Recognition of bacterial GlmU by a designed minibinder

A phenylalanine on a loop of the target, the bacterial bifunctional protein GlmU, stands out at this site, beside a nonpolar patch fringed with charged side chains. The binder is a minibinder of 63 residues. Every structure and outcome described here is computed, and none has been measured.

Target sequence: MLVGKGCVVGNSTELKNCILFDKVQVPHYNYVGDSILGNYAHMGAGSICSNVKSDKTLVIVRAADGRIETGLKKFGAILGDHVEVGCNSVLNPGTVLEPYSSVYPLSRVRGVVPARHIFKAQDDIVPRS

Starting binder sequence: GNFDPGDATLGLPKTEAEARAEYERDVAVFRREAGKLLTEEEFERAVRMLAVMMEVTIRRLRQ

Modelled complex:
Amino acid sequence: MLVGKGCVVGNSTELKNCILFDKVQVPHYNYVGDSILGNYAHMGAGSICSNVKSDKTLVIVRAADGRIETGLKKFGAILGDHVEVGCNSVLNPGTVLEPYSSVYPLSRVRGVVPARHIFKAQDDIVPRS
Amino acid sequence: GNFDPGDATLGLPKTEAEARAEYERDVAVFRREAGKLLTEEEFERAVRMLAVMMEVTIRRLRQ
């Protein structure tokens, strides 16, 4: 596990097999498994990077133009630089949040949230203005 | 050693060549610094994940 400069890893946060770049905030009641968090990424309180599918099959990243087979049983999330995840959101295994994207609180997220977009719901991903 | 993951980025490259260069730089940083801290399996997993990020980026740039 690697943690960059200036990160906040708060009380009651659990990190397993993670890489945190610089200035990452995982401040309250986060679980982050087998994930990579880019510079300035912020996970709101209680948000989770889930890292193993319930059926234990290999993780697939569901992109809009097709699937990316990871070949890995343990694969949490990849957060690009400046990503913000709303409180109590759960990122399913294989979630990719591209730079400057954000996710509303209490979200269940799967697949790719494109750069500079807001995830309001799985069928409601809109550009940041 | 001189471990500094701050040299690595998950930024917003504007071309496929920049995306590949970012991936290669990130892998090189992690090989240099993480080889003392991670098992071979842990390192290989991280590299695989960085490759996935690169592929996602390239697919976006092609659209």
């Amino acid at each position: 596990m690697l943690v960059g400069k200036g990160c906040v890893v708060g009380n009651s946060t659990e990190l397993k097999n993670c890489i945190l770049f610089d200035k990452v905030q995982v401040p309250h009641y986060n679980y982050v498994g087998d994930s990579i968090l880019g510079n300035y990424a912020h996970m709101g309180a209680g948000s989770i990077c889930s890292n193993v599918k319930s059926d234990k099959t290999l993780v697939i990243v569901r992109a809009a133009d097709g699937r990316i087979e990871t070949g890995l049983k343990k694969f949490g999330a990849i957060l690009g630089d400046h990503v913000e995840v709303g409180c109590n959101s759960v990122l399913n295994p294989g979630t990719v949040l591209e730079p400057y994207s954000s996710v509303y609180p209490l979200s269940r997220v799967r697949g790719v949230v494109p750069a500079r977009h807001i995830f309001k719901a799985q069928d409601d991903i809109v550009p940041r203005s | 050693g001189n471990f500094d993951p701050g040299d690595a980025t998950l930024g917003l490259p504007k071309t496929e060549a920049e995306a590949r260069a970012e991936y290669e730089r990130d892998v090189a940083v992690f090989r240099r610094e993480a080889g003392k801290l991670l098992t071979e399996e842990e390192f290989e997993r991280a590299v695989r994940m960085l490759a996935v990020m690169m592929e996602v980026t390239i697919r976006r740039l092609r659209q």

That phenylalanine is the target's Phe21, which the binder initially meets with Ala8 and Leu10 from its N-terminal loop and Phe30 from its first helix. The binder's second helix lays Met49, Leu50, Val52, Met53 and Val56 across a patch that includes the target's Ile36, Phe75, Ile78 and Val96. From the same helix, Arg45, Arg59 and Arg60 form salt bridges with the target's Asp34, Asp65 and Glu98, respectively. This design begins as the running best.

Trial 1. Arg48 to Gln, in the binder's second helix, is worth a look because it is predicted to impair binding. Glutamine keeps arginine's contact with the target's Leu72 and adds a hydrogen bond to the backbone of Thr70. Elsewhere, however, the binder's Ala8 and Leu10 leave the target's Phe21, and Ala8 loses its backbone hydrogen bond to the target's Asn39. Loosening of the loop may outweigh the local gain. Arg48 stays.

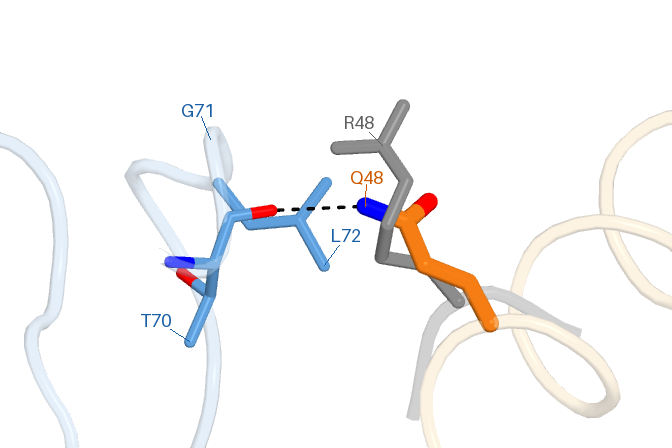
Arg48 to Gln, with the old side chain in gray, the new one in orange and the target's Thr70, Gly71 and Leu72 in blue. Here and below, any dashes link polar atoms that lie close in one sampled model; a bond that most other predictions lack is treated as absent in the text.

Trial 2. Glu33 to Ala, in the first helix, gives stronger predicted binding than the running best. The glutamate has no lasting contact with the target, whereas alanine rests against the target's Leu2. A methyl group plausibly suits this nonpolar neighbor better than a carboxylate, which prefers water. The binder's Phe3 also gains packing and a backbone hydrogen bond with the target's Val3, although its Leu10 parts from the target's Gly38. The swap is carried forward.

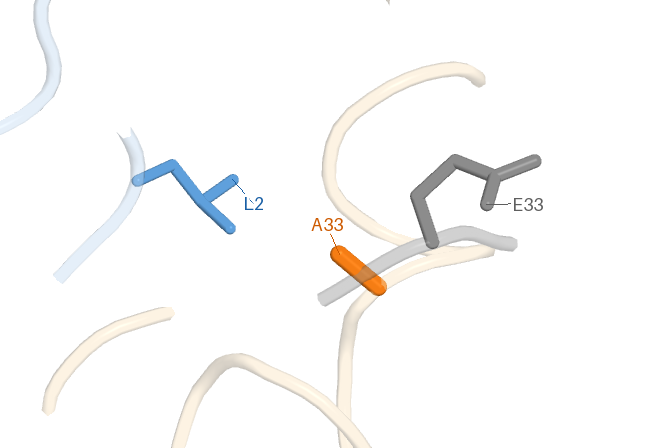
Glu33 to Ala, beside the target's Leu2.

Trial 3. According to the structural model, Val56 to Tyr, in the second helix, greatly decreases binding. Valine fits against the target's Val96, Glu98 and Val112. Tyrosine retains these partners, reaches Arg62 and Ala63, and hydrogen-bonds to Glu98, but the binder shifts on the target, and its Phe3 loses hold of the target's Leu2 and Val3. The ring is probably too bulky to fit without disturbing the rest of the interface. Val56 stays.

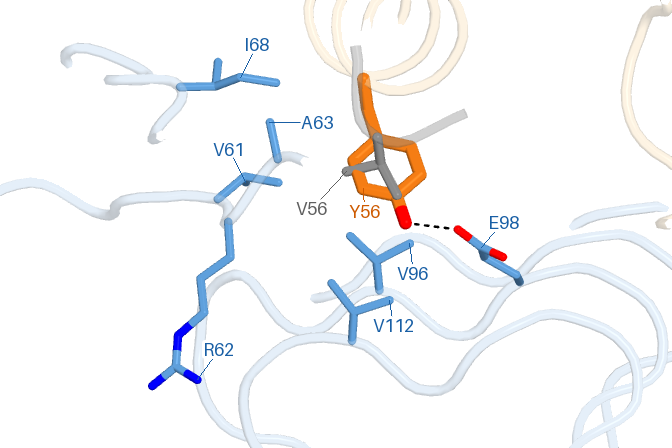
Val56 to Tyr, among target residues including Arg62, Ala63, Val96, Glu98 and Val112.

Trial 4. For Arg45 to Lys, in the second helix, the prediction is weakened binding relative to the running best. Lysine preserves the salt bridge to the target's Asp34, touches Leu72 and hydrogen-bonds to the backbone of Lys74, so the local contacts do not explain the decline. The cost may lie farther away, where the binder's Phe3 releases the target's Val3 and the binder's Asp4 loses its salt bridge to the target's Lys5. The swap is dropped.

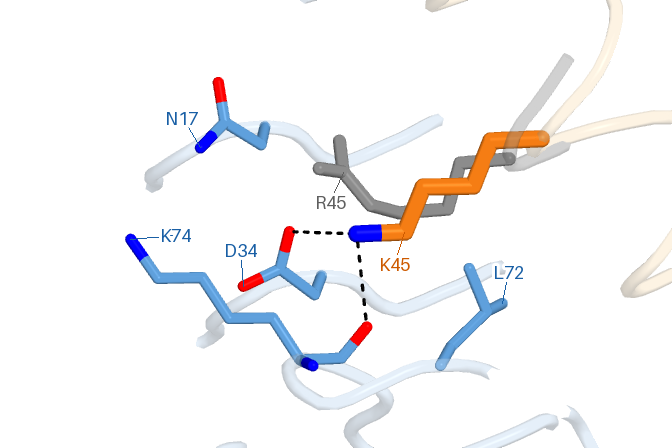
Arg45 to Lys, with the target's Asn17, Asp34, Leu72 and Lys74.

Trial 5. With Ala8 to Met, in the N-terminal loop, modelled binding is improved. Both residues lie against the target's Phe21 and make a backbone hydrogen bond to Asn39. The partners are the same, but methionine's long, pliable side chain may cover the aromatic ring better. The binder's Asn2 also engages the target's Met1, Leu2 and Val3, while its Phe30 and Val52 lose touch with the target's Phe21 and Val61, respectively. Met8 joins Ala33 in the running best.

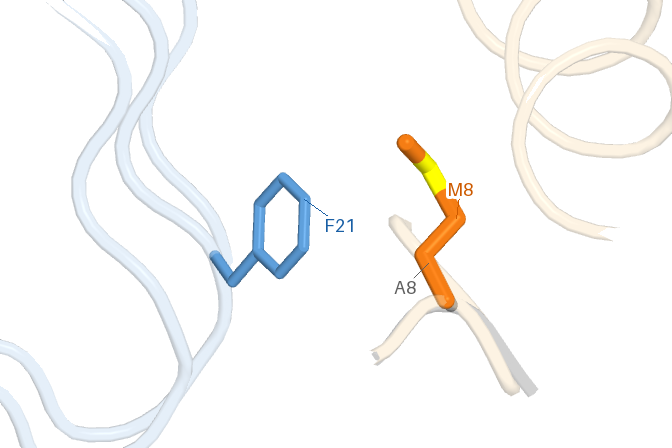
Ala8 to Met, beside the target's Phe21.

Trial 6. Arg45 to Ser merits a look because it does not move predicted binding. In the running best, arginine pairs with the target's Asp34, lies along Leu72 and hydrogen-bonds to the backbone of Lys74. Serine only grazes Leu72. The salt bridge thus appears dispensable, though new contacts from the binder's Arg48 to the target's Glu69 backbone and Thr70 may compensate. The swap is not kept.

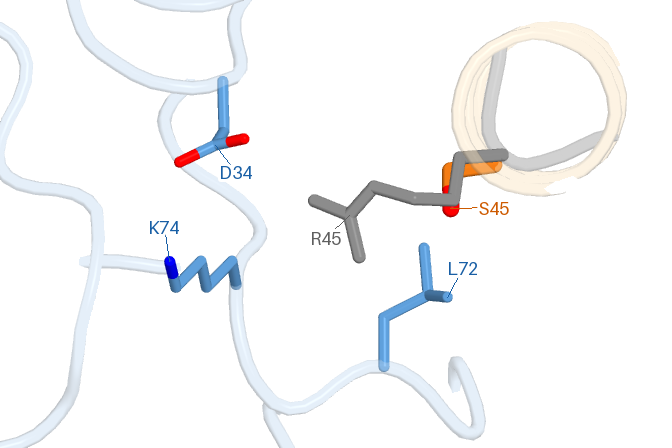
Arg45 to Ser, with the target's Asp34, Leu72 and Lys74.

Trial 7. Phe3 to Trp, in the N-terminal loop, is computed to be equivalent to the running best. Both rings contact the target's Leu2, Val3 and Ile19. Tryptophan exchanges contact with Gly4 for contact with Phe21, and the backbone pairing with Val3 for a hydrogen bond to the backbone of Leu20. These trades seem to balance, and Phe3 remains.

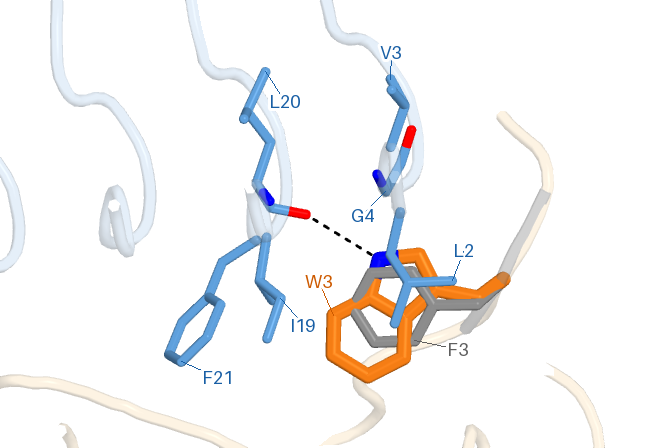
Phe3 to Trp, among the target's Leu2, Val3, Gly4, Ile19, Leu20 and Phe21.

Trial 8. In the structural model, Arg59 to Lys, in the second helix, leaves binding unaffected. Lysine still leans on the target's Asp65 and Ile68 but lacks arginine's salt bridge to Asp65. Surface ion pairs often yield little because water competes for both charges, which may apply here. The binder's Arg48 also picks up contacts with the target's Glu69 and Thr70. Arg59 is retained.

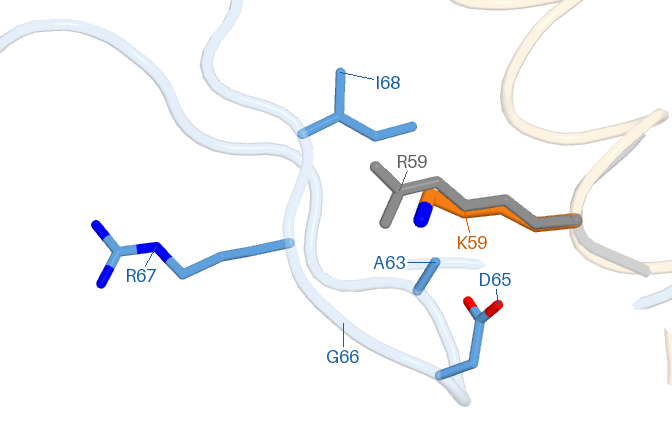
Arg59 to Lys, near target residues including Asp65, Arg67 and Ile68.

Trial 9. For Gly1 to Trp, at the binder's N terminus, the prediction is unchanged binding relative to the running best. Glycine merely brushes the target's Val3 and Gly4, while tryptophan settles against Gly4 and Lys5. Meanwhile the binder's Phe3 loses its backbone hydrogen bond with the target's Val3, perhaps cancelling the added packing. Gly1 stays.

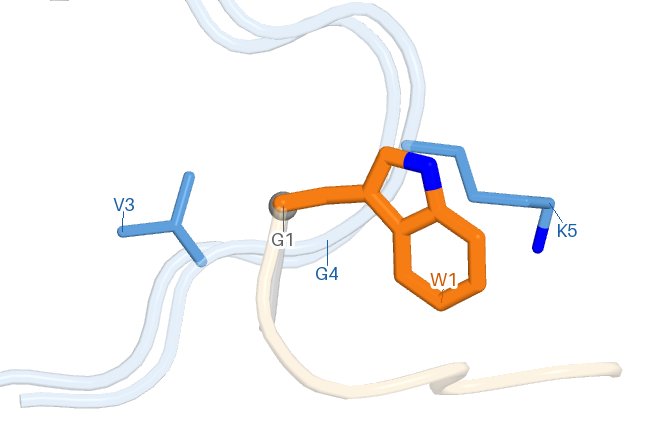
Gly1 to Trp, with the target's Val3, Gly4 and Lys5.

Trial 10. With Leu10 to Phe, in the N-terminal loop, expected binding is essentially unchanged. Phenylalanine keeps leucine's contacts with the target's Phe21 and Gly80 and its backbone hydrogen bonds to Asp81, and extends to Ile36 and Ile78. The binder's Thr9 also gains a hydrogen bond to the target's Asp81. There seems to be room for the ring, but why the additions bring no benefit is unclear. Leu10 remains.

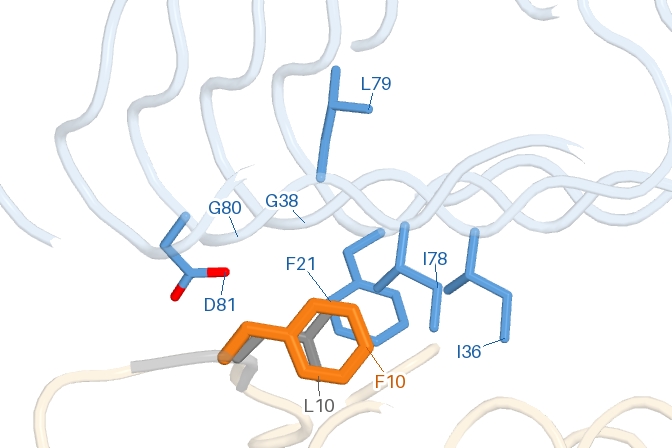
Leu10 to Phe, among target residues including Phe21, Ile36, Ile78, Gly80 and Asp81.

Trial 11. Glu55 to Arg, in the second helix, is of interest because it reverses a charge without moving predicted binding. Either residue rests on Ile68, in a strand of the target, and neither forms a salt bridge across the interface. The contact probably uses the hydrocarbon stem of the side chain, which both supply. The running best stands.

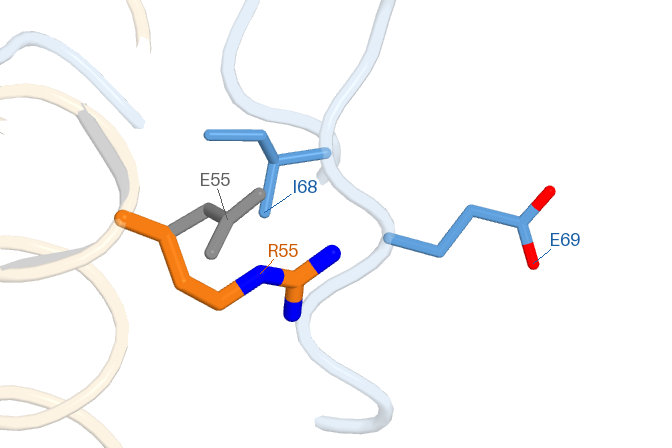
Glu55 to Arg, with the target's Ile68 and Glu69.

Trial 12. Arg60 to Lys, near the end of the second helix, matches the running best in predicted binding. Lysine gives up arginine's packing against the target's Glu98 but maintains the salt bridge. Either positive side chain appears adequate beside this carboxylate, and Arg60 is retained.

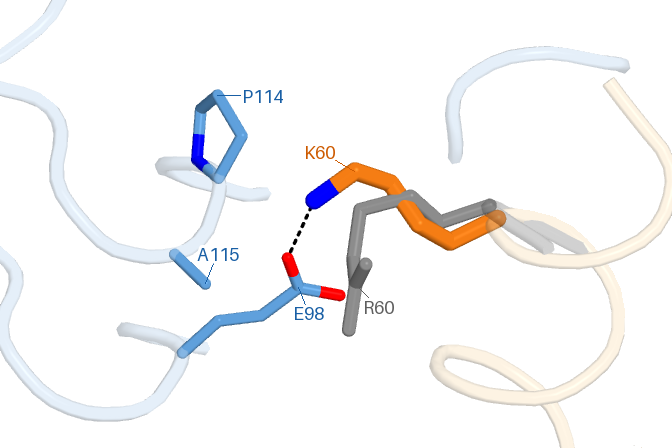
Arg60 to Lys, with the target's Glu98, Pro114 and Ala115.

Trial 13. According to the model, Thr57 to Asp, in the second helix, leaves binding about where it is. Threonine scarcely reaches the target's Glu98, and aspartate places a like charge near it. The binder's Val56 and Arg60 stop packing against that glutamate, but its Met53 gains the target's Val96 and its Arg59 hydrogen-bonds to the target's Arg67 backbone. Such adjustments may offset the repulsion. Thr57 stays.

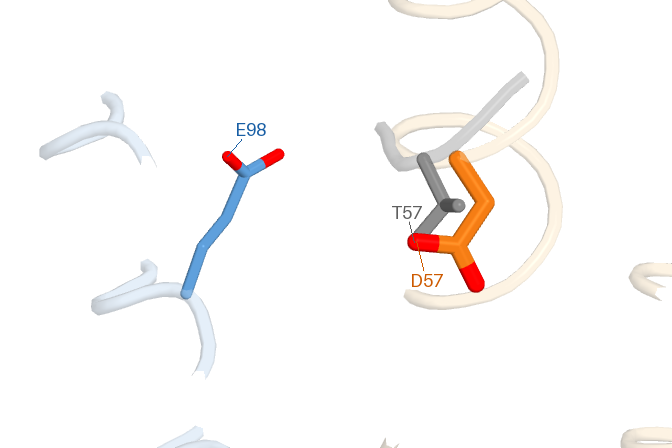
Thr57 to Asp, beside the target's Glu98.

Trial 14. For Met49 to Leu, in the second helix, computed binding is unchanged relative to the running best. Methionine spans the target's Asp34, Ser35, Ile36, Phe75 and Ile78, and leucine lets go only of Asp34. The nonpolar partners all remain, which likely explains why the branched side chain serves as well. The swap is not carried forward.

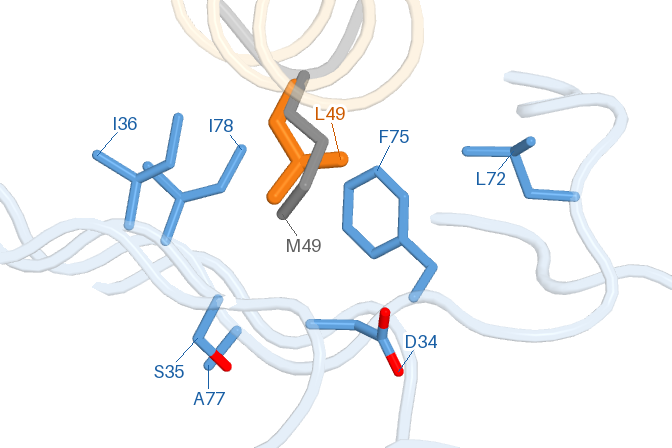
Met49 to Leu, among target residues including Asp34, Ser35, Ile36, Phe75 and Ile78.

Trial 15. The Glu55 to Lys variant is unchanged in predicted binding. Lysine lies against the target's Ile68, as glutamate and arginine do, supporting the inference that this contact is indifferent to the charge at the tip of the side chain. Glu55 remains.

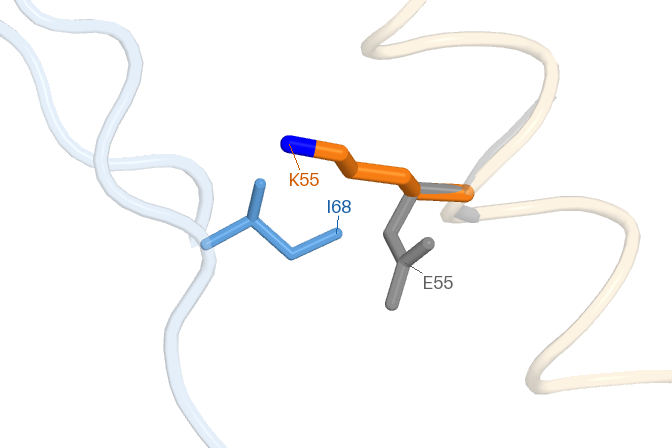
Glu55 to Lys, beside the target's Ile68.

Trial 16. Arg45 to Gln deserves a look because it leaves modelled binding level with the running best. Glutamine replaces the salt bridge with hydrogen bonds to the target's Asn17 and Asp34, and keeps the contacts with Leu72 and the Lys74 backbone. Since serine is also tolerated, while lysine fares worse in an earlier design, positive charge does not seem to decide the outcome here. Arg45 stays.

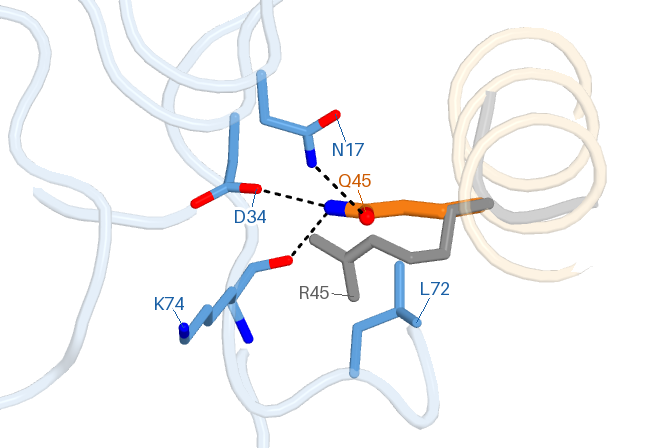
Arg45 to Gln, with the target's Asn17, Asp34, Leu72 and Lys74.

The best design overall carries Glu33 to Ala and Ala8 to Met, and it is predicted to bind far better than the starting design, with a confidently modelled interface.

Final binder sequence: GNFDPGDMTLGLPKTEAEARAEYERDVAVFRRAAGKLLTEEEFERAVRMLAVMMEVTIRRLRQ

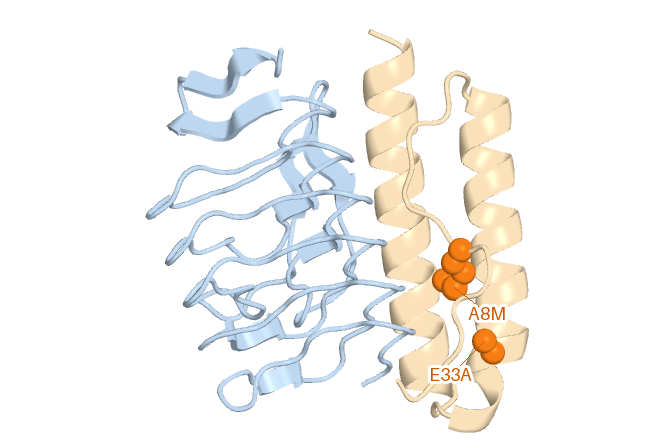
The whole final complex, with the target in pale blue, the binder in pale orange and the binder's changed side chains, Met8 and Ala33, as orange spheres.

The predictions favor a binder whose N-terminal loop lies closely along the target. Binder position 3 suits an aromatic ring against the target's Leu2, Val3 and Ile19. Methionine at position 8 and leucine or phenylalanine at position 10 cover the target's Phe21, while backbone hydrogen bonds fasten the loop to the target's Val3, Asn39 and Asp81. At binder position 33, alanine is favored over glutamate. Its contact with the target's Leu2 does not persist in the final model, where the binder's Phe30, Leu37 and Leu38 meet that residue, so removing the carboxylate may be what matters.

On the second helix, the favored design presents nonpolar side chains at positions 49, 50, 52, 53 and 56 to the patch around the target's Ile36, Phe75, Ile78 and Val96. Of those varied, position 49 accepts methionine or leucine, and position 56 prefers compact valine to tyrosine. The polar rim is more forgiving: position 55 takes either charge, 59 and 60 take arginine or lysine, and 45 takes arginine, serine or glutamine. The predictions argue against lysine at 45, glutamine at 48 and, above all, tyrosine at 56. Each adds local contacts while the N-terminal loop loses some of its own, so a swap is best judged across the whole interface.